Side-chain changes in an antibody Fv against an HMA domain-containing protein

The target was an HMA domain-containing protein from Alphaproteobacteria: MSALFAAPAFAAEQVVRLEVGGLTCPSCSFIVGNSLKSVESVVIEDFAEGEDPSEGLYTVRFDDEVTSTDALIAAVEENGYPAALLEDPVSGEGS

The starting binder was an antibody Fv: VH: QVQLVQSGAEVKKPGASVKVSCKASGYDFTSYYMNWMRQAPGQGLEWMGWINARNGDTTYADKFQGRVTFTLDTSISTAYMELSRLRSDDTAVYYCARDPEERLEFDEGYWGQGTLVTVSS VL: DVVMTQSPLSLPVTLGQPASISCRSSQSLHELGGKYLLHWYLQKPGQSPQLLIYLASDRASGVPDRFSGSGSGTDFTLKISRVEAEDVGVYYCMQAEYVPYTFGQGTKLEIK

A model of the two together, with the target as the first chain:
Amino acid sequence: MSALFAAPAFAAEQVVRLEVGGLTCPSCSFIVGNSLKSVESVVIEDFAEGEDPSEGLYTVRFDDEVTSTDALIAAVEENGYPAALLEDPVSGEGS
Amino acid sequence: QVQLVQSGAEVKKPGASVKVSCKASGYDFTSYYMNWMRQAPGQGLEWMGWINARNGDTTYADKFQGRVTFTLDTSISTAYMELSRLRSDDTAVYYCARDPEERLEFDEGYWGQGTLVTVSS
Amino acid sequence: DVVMTQSPLSLPVTLGQPASISCRSSQSLHELGGKYLLHWYLQKPGQSPQLLIYLASDRASGVPDRFSGSGSGTDFTLKISRVEAEDVGVYYCMQAEYVPYTFGQGTKLEIK
């Protein structure tokens, strides 16, 4: 039986944007961010407050071989914060 | 270097109001919540509420609701706490404190030096 | 409101000996990726409170490593491995998960 690990021939990393509501306290964005970081492979690349400070946009990178967008949403909602995957045009690669 | 410098001590009569200022320097004032606490002589700490320095949104502890108002003047990086209808058990040192959480991180907590408010007849 | 109960309220300690302060909350604090919104403050005589431990276990900048925090749920502990004269003051725990934020009653540490 071969115990060789496969060298990744491709990065299975995905970057998504997650829109989160209910950020109405000093620690709310930290609670959400820490919930996301507890999911395997997750790295938060950016956080931006909306025009309404109770809304936030998390840019999240993860390995889609071990984690899913459903797992991200579930982690946030488990702490009582509504979350939705933001599908917007990919910006910034035309140059 | 972060500093919170509060206004000086005040002596008030029952029924009056007091307004304590908290001038911030050394950081982006609008990036942090500001908490207000008080401490009666020889007693513990009591949280009064917070203000979001970005938009002025406030939350007050229920026991102060209706008597306390937090405000800001962002042009001079200053927070204010006004407590009305003072009574003798409002005698305390009042503190402003920058919340240590910013976005997704925790950093050092910073407190003002405190403002003694004495309420006596 | 969440009641934070500290024990002991008075803590005389011999220099160089360990000290331990308990903080119990009336409601369980949630585990947030191994962290808890539970902070410890030290108020030295004549000074403003200063942050000592945040998130139950993380030392604030400049805090010596003889201070450590631990705990989960309802039970939290601050330990000082070897008490020094500069450690004299009143120690407060505070929960920052539920509104209103609430402090323990304070533990006065003094050298006997």

Binder residues carry H: (heavy chain) or L: (light chain) and are numbered sequentially along each chain; unprefixed residues are the target's. The site ran from a loop bearing Cys25 and Pro26 into a helix bearing Ser27, Ser29, Phe30, Ile31 and Asn34, beside strands presenting Phe47, Glu49 and Tyr58. All structures and binding outcomes here were predicted, not measured. Each step was compared with the best design so far, called the reference.

Step 1 changed H:Glu101 to Val in CDR-H3. The glutamate had touched Pro26, Ser27 and Phe30 and hydrogen-bonded to Ser29. Binding was expected to increase, and the variant became the reference. Valine kept only Phe30, while H:Arg103 gained a salt bridge to Glu49. Removing a charge from a largely nonpolar patch probably helped.

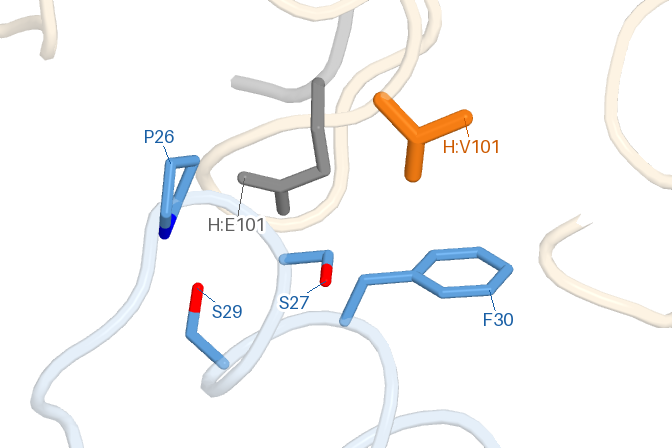
H:Glu101 (gray) to Val (orange), with target residues Pro26, Ser27, Ser29 and Phe30 in blue. The close-ups each come from a single predicted structure, whose polar contacts are dashed; only those that persist from model to model count as bonds in the text.

Step 2 changed H:Tyr33 to Val and L:Gly33 to Ser. The tyrosine had covered Cys25 and Pro26; the glycine had grazed Asn34. Predicted affinity was lower than the reference's. Valine reached only Pro26, a loss that serine's new hydrogen bonds to Ser35 and Asn79 apparently did not offset.

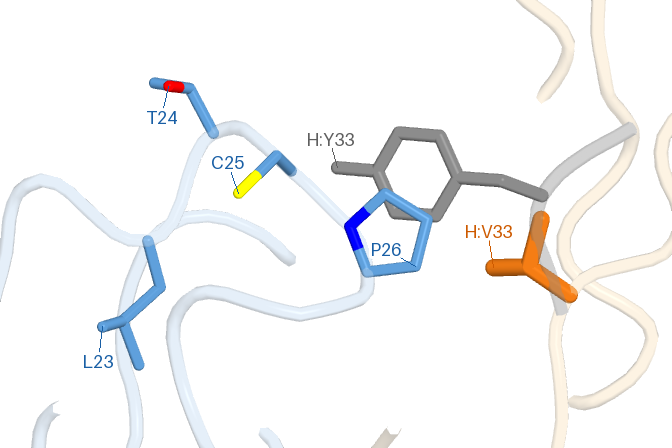
H:Tyr33 to Val, beside Cys25 and Pro26.

Step 3 changed H:Glu102, which lay against Pro26, to Gly, and H:Arg103, bonded to Ser29 and Glu49, to Phe. Compared with the reference, the binder showed a large loss of modelled affinity. Phenylalanine met Phe47, but the Pro26 contact and salt bridge disappeared. Glycine may also have loosened the loop.

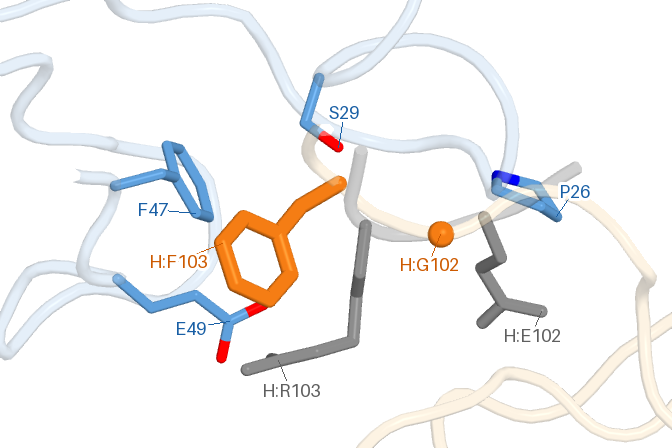
H:Arg103 to Phe and H:Glu102 to Gly, near Pro26, Phe47 and Glu49.

Step 4 changed H:Arg54 to Ser and H:Leu104 to Asn. The arginine had paired with Glu49, and the leucine had rested on Phe47 and Tyr58. Binding was expected to decrease. Serine lost the salt bridge, and asparagine contacted Ser29 and Phe30 instead, its polar amide probably ill suited to leucine's hydrophobic niche.

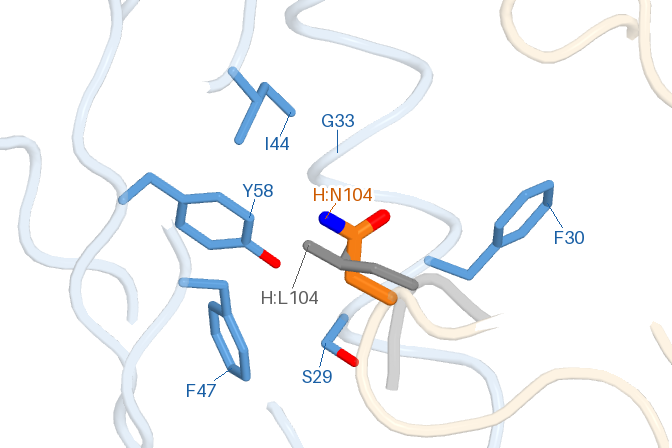
H:Leu104 to Asn, among Ser29, Phe30, Ile44, Phe47 and Tyr58.

Step 5 changed H:Tyr33 to Trp, H:Val101 to Phe and L:His30 to Arg. Tyrosine had contacted Cys25 and Pro26, valine Phe30, and histidine nothing consistently. Predicted affinity was higher, and all three changes entered the reference. Tryptophan added Thr24, phenylalanine spanned Pro26, Ser27 and Phe30, and arginine hydrogen-bonded to Asn79. Broader aromatic coverage plausibly helped, though the contributions were not separated.

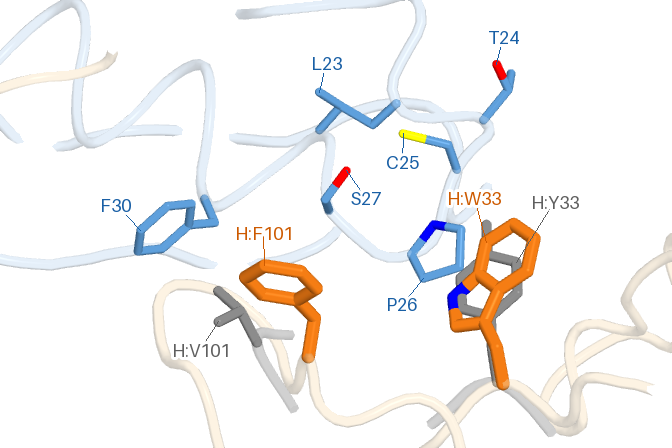
H:Tyr33 to Trp and H:Val101 to Phe, around Thr24, Cys25, Pro26 and Phe30.

Step 6 changed H:Glu105, which only brushed Phe30, to Leu. The binder showed essentially no change in computed affinity, so the reference stayed. Leucine found no lasting partner, suggesting a position outside the useful interface.

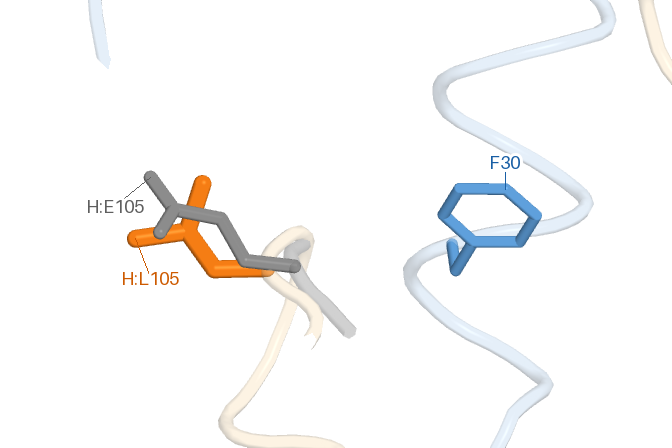
H:Glu105 to Leu, near Phe30.

Step 7 changed H:Asp99 to Ser, H:Arg103 to Tyr and L:Leu37 to Tyr. Aspartate had touched Pro26, arginine Phe47, and leucine Ser27 and Ile31. Binding was expected to fall. Both tyrosines preserved the packing, but serine scarcely reached Pro26 and arginine's hydrogen bond to the Phe47 backbone vanished. Thinner coverage of Pro26 was one possible cause.

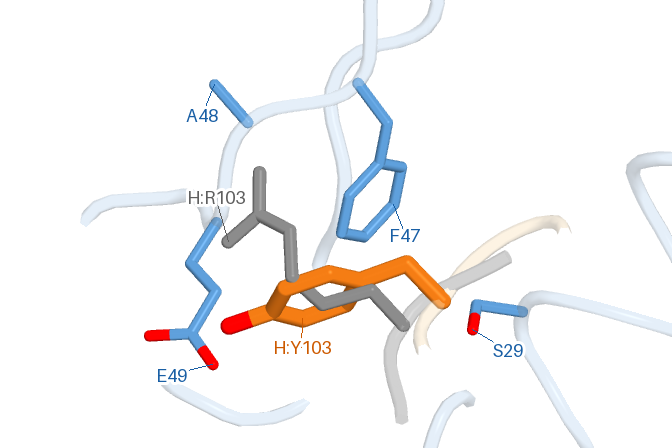
H:Arg103 to Tyr, beside Ser29, Phe47 and Glu49.

Step 8 changed H:Trp33 to Ile, H:Asn55 to Arg and H:Arg103 to Phe. The old residues had contacted Thr24 through Pro26, Pro53 and Phe47, respectively. Predicted affinity was far lower. The new arginine bonded to the backbone of Gly50 and Glu51, and phenylalanine lay against Phe47 and Glu49. Isoleucine retained only Pro26, so uncovering that loop probably contributed.

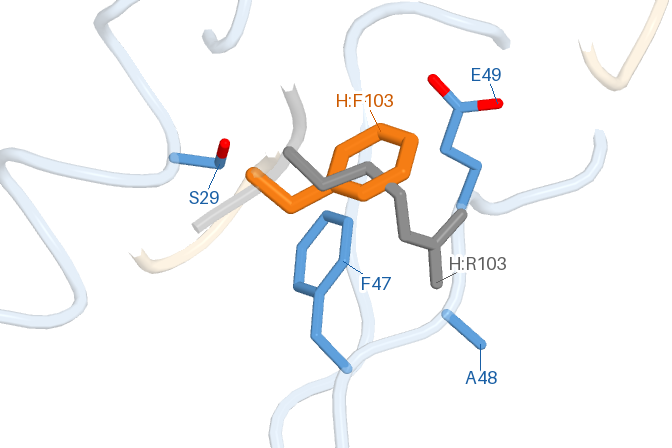
H:Arg103 to Phe, beside Ser29, Phe47 and Glu49.

Step 9 changed H:Arg54 to Ser, L:Leu32 to Met and L:Leu55 to Gly. Their respective partners had been Glu49, Ile31 and Phe30. The binder showed about the same modelled affinity, and the reference stood. Methionine added Asn79, while the salt bridge and that Phe30 contact were lost. Either these mattered little or methionine compensated, which hinted that replacing H:Leu104 had been the costlier part of step 4.

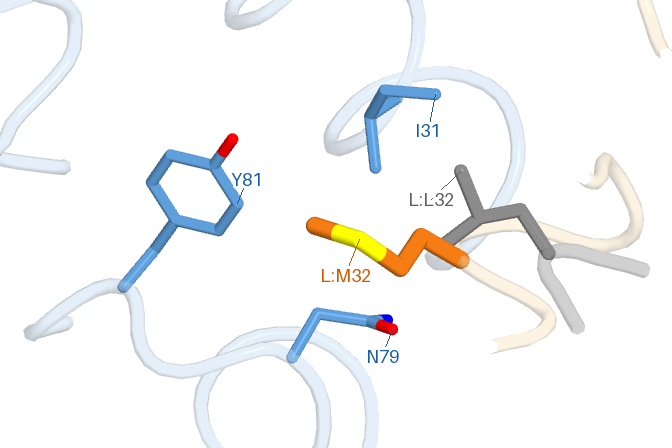
L:Leu32 to Met near Ile31 and Asn79, with the old binder overlaid on the new pose.

Step 10 changed H:Asp99 to Thr, H:Phe101 to His and L:Leu37 to Phe. The first two had shared Pro26, and the leucine had touched Ser27 and Ile31. Binding was expected to decrease sharply. L:Phe37 added Phe30, but histidine kept only Phe30 and threonine lost contact, again suggesting that Pro26 needed covering.

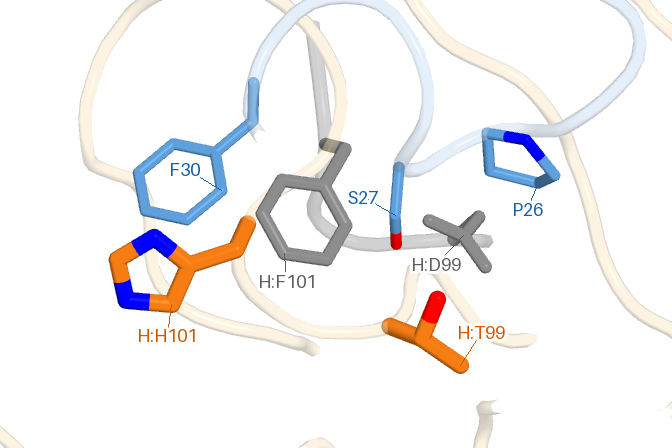
H:Phe101 to His and H:Asp99 to Thr, near Pro26, Ser27 and Phe30.

Step 11 changed H:Asn55, next to Pro53, to Tyr, and L:Leu32, next to Ile31, to Trp. Predicted affinity was similar, and neither change was kept. Tyrosine added a hydrogen bond to the Gly50 backbone and tryptophan reached Asn79, so extra contacts at these edges apparently offered little.

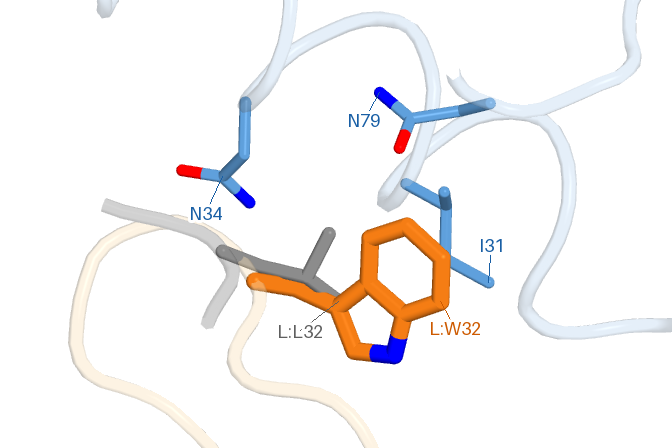
L:Leu32 to Trp, beside Ile31, Asn34 and Asn79.

Step 12 changed only H:Trp33, which covered Thr24, Cys25 and Pro26, to Leu. Against the reference, the binder showed a large loss of computed affinity. Leucine reached just Pro26, as valine and isoleucine had. This loop seemed to need a broad aromatic face rather than hydrophobicity alone.

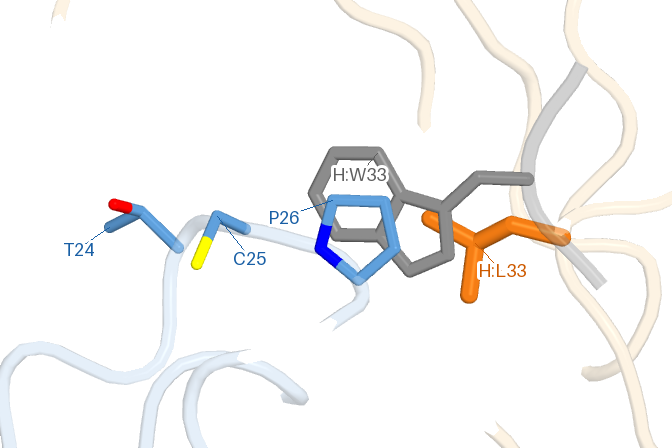
H:Trp33 to Leu, beside Thr24, Cys25 and Pro26.

Step 13 changed H:Trp33 to Leu over the same loop, and L:Gly33, at the edge of Asn34, to His. Binding was again expected to drop steeply. Histidine contacted Asn34 and Ser35 and hydrogen-bonded to Ser38, but apparently could not make up for the missing tryptophan.

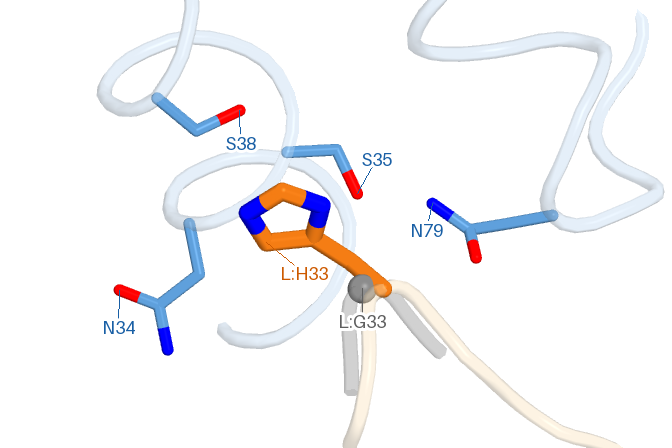
L:Gly33 to His near Asn34, Ser35, Ser38 and Asn79, with the old binder overlaid on the new pose.

Step 14 changed L:Leu37, which rested on Ser27 and Ile31, to Thr. Predicted affinity was similar, and leucine stayed. Threonine made no stable contact, implying that the original packing contributed little.

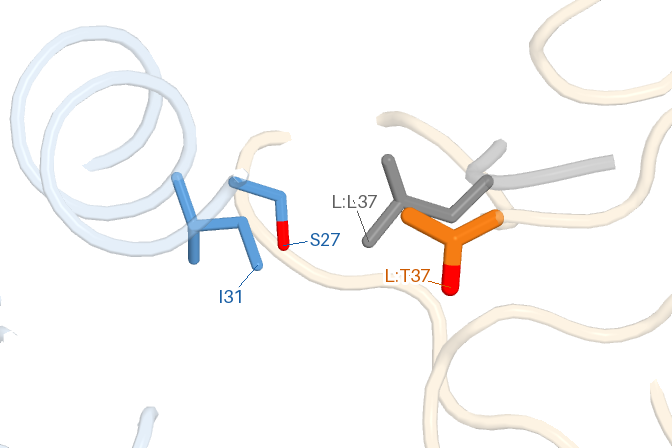
L:Leu37 to Thr, near Ser27 and Ile31.

Step 15 changed H:Phe101, which spanned Pro26, Ser27 and Phe30, to Leu. The binder showed a loss of modelled affinity. Leucine held Ser27 and Phe30 but released Pro26, so the ring's advantage probably lay in bridging loop and helix.

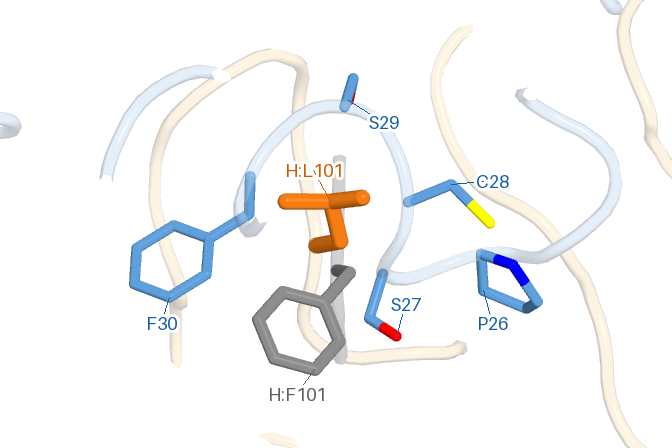
H:Phe101 to Leu, beside Pro26, Ser27 and Phe30.

Step 16 changed H:Trp33 to Tyr and L:Lys35 to Ile. Tryptophan had covered Thr24 through Pro26, while lysine had no regular partner. Binding was expected to increase, and this variant became the reference. Tyrosine kept a ring on Cys25 and Pro26, isoleucine skimmed Phe30, Ile31 and Asn34, and the L:Gly33 backbone bonded to Asn34. These contacts did not clearly explain the gain, though removing a charge near the hydrophobic helix face may have helped.

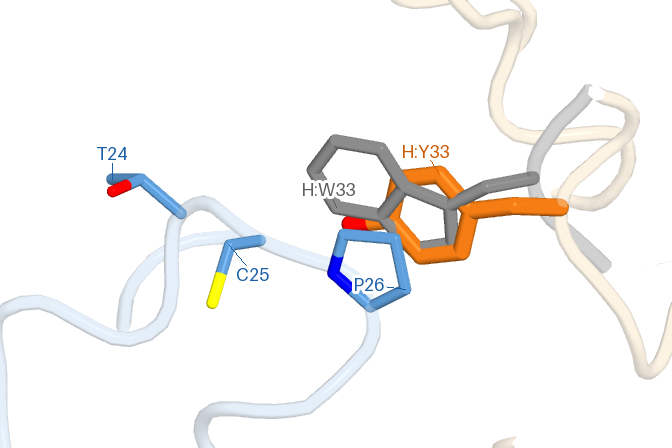
H:Trp33 to Tyr, beside Thr24, Cys25 and Pro26.

Step 17 changed H:Phe101 to Tyr, H:Arg103 to Asp and L:Tyr101 to Val. Phenylalanine had bridged Pro26 and Phe30, arginine had bonded to Ser29, Phe30 and Phe47, and tyrosine had grazed Pro26. Predicted affinity was lower. The new ring kept its contacts, valine made none, and aspartate lost the Ser29 and Phe47 hydrogen bonds. A negative charge near Glu49 was one possible penalty.

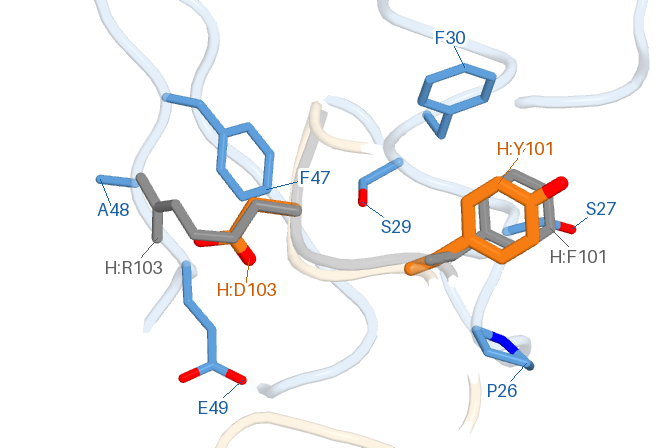
H:Arg103 to Asp and H:Phe101 to Tyr, among Pro26, Phe30, Phe47 and Glu49.

Step 18 changed H:Arg103, with those same partners, to Val. The binder showed no clear change in computed affinity, and arginine stayed. Valine still touched Phe47 and kept the backbone bond to Phe30, suggesting that the positive charge was dispensable.

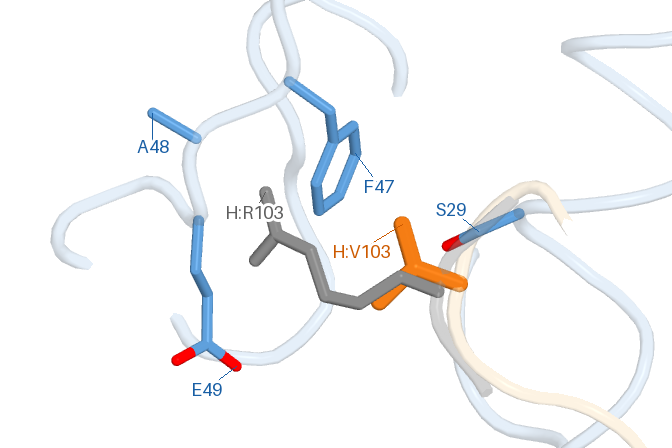
H:Arg103 to Val, beside Ser29, Phe47 and Glu49.

The best design came from step 16 and was predicted to bind far better than the start. Its net changes were H:Glu101 to Phe, L:His30 to Arg and L:Lys35 to Ile: VH: QVQLVQSGAEVKKPGASVKVSCKASGYDFTSYYMNWMRQAPGQGLEWMGWINARNGDTTYADKFQGRVTFTLDTSISTAYMELSRLRSDDTAVYYCARDPFERLEFDEGYWGQGTLVTVSS VL: DVVMTQSPLSLPVTLGQPASISCRSSQSLRELGGIYLLHWYLQKPGQSPQLLIYLASDRASGVPDRFSGSGSGTDFTLKISRVEAEDVGVYYCMQAEYVPYTFGQGTKLEIK

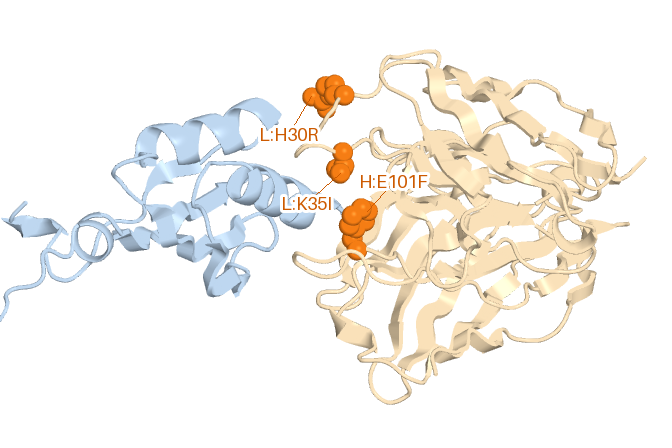
The final complex, with the target pale blue, the binder pale orange and side chains differing from the start as orange spheres.

Overall, the predictions favored covering Cys25, Pro26 and Phe30, with tyrosine or tryptophan at H:33 and phenylalanine at H:101, supported by H:Trp50 and H:Asp99. They disfavored aliphatic residues at H:33 and glutamate or leucine at H:101. On the strands they appeared to favor hydrophobic H:Leu104 against Phe47 and Tyr58, with arginine or valine at H:103; aromatics and aspartate there were seen only in poorer combinations. L:Arg30 and L:Ile35 belonged to favored combinations but were never tested alone. H:105 and L:37 tolerated substitution, and added contacts at the rim did not compensate for uncovering the Cys25 and Pro26 loop.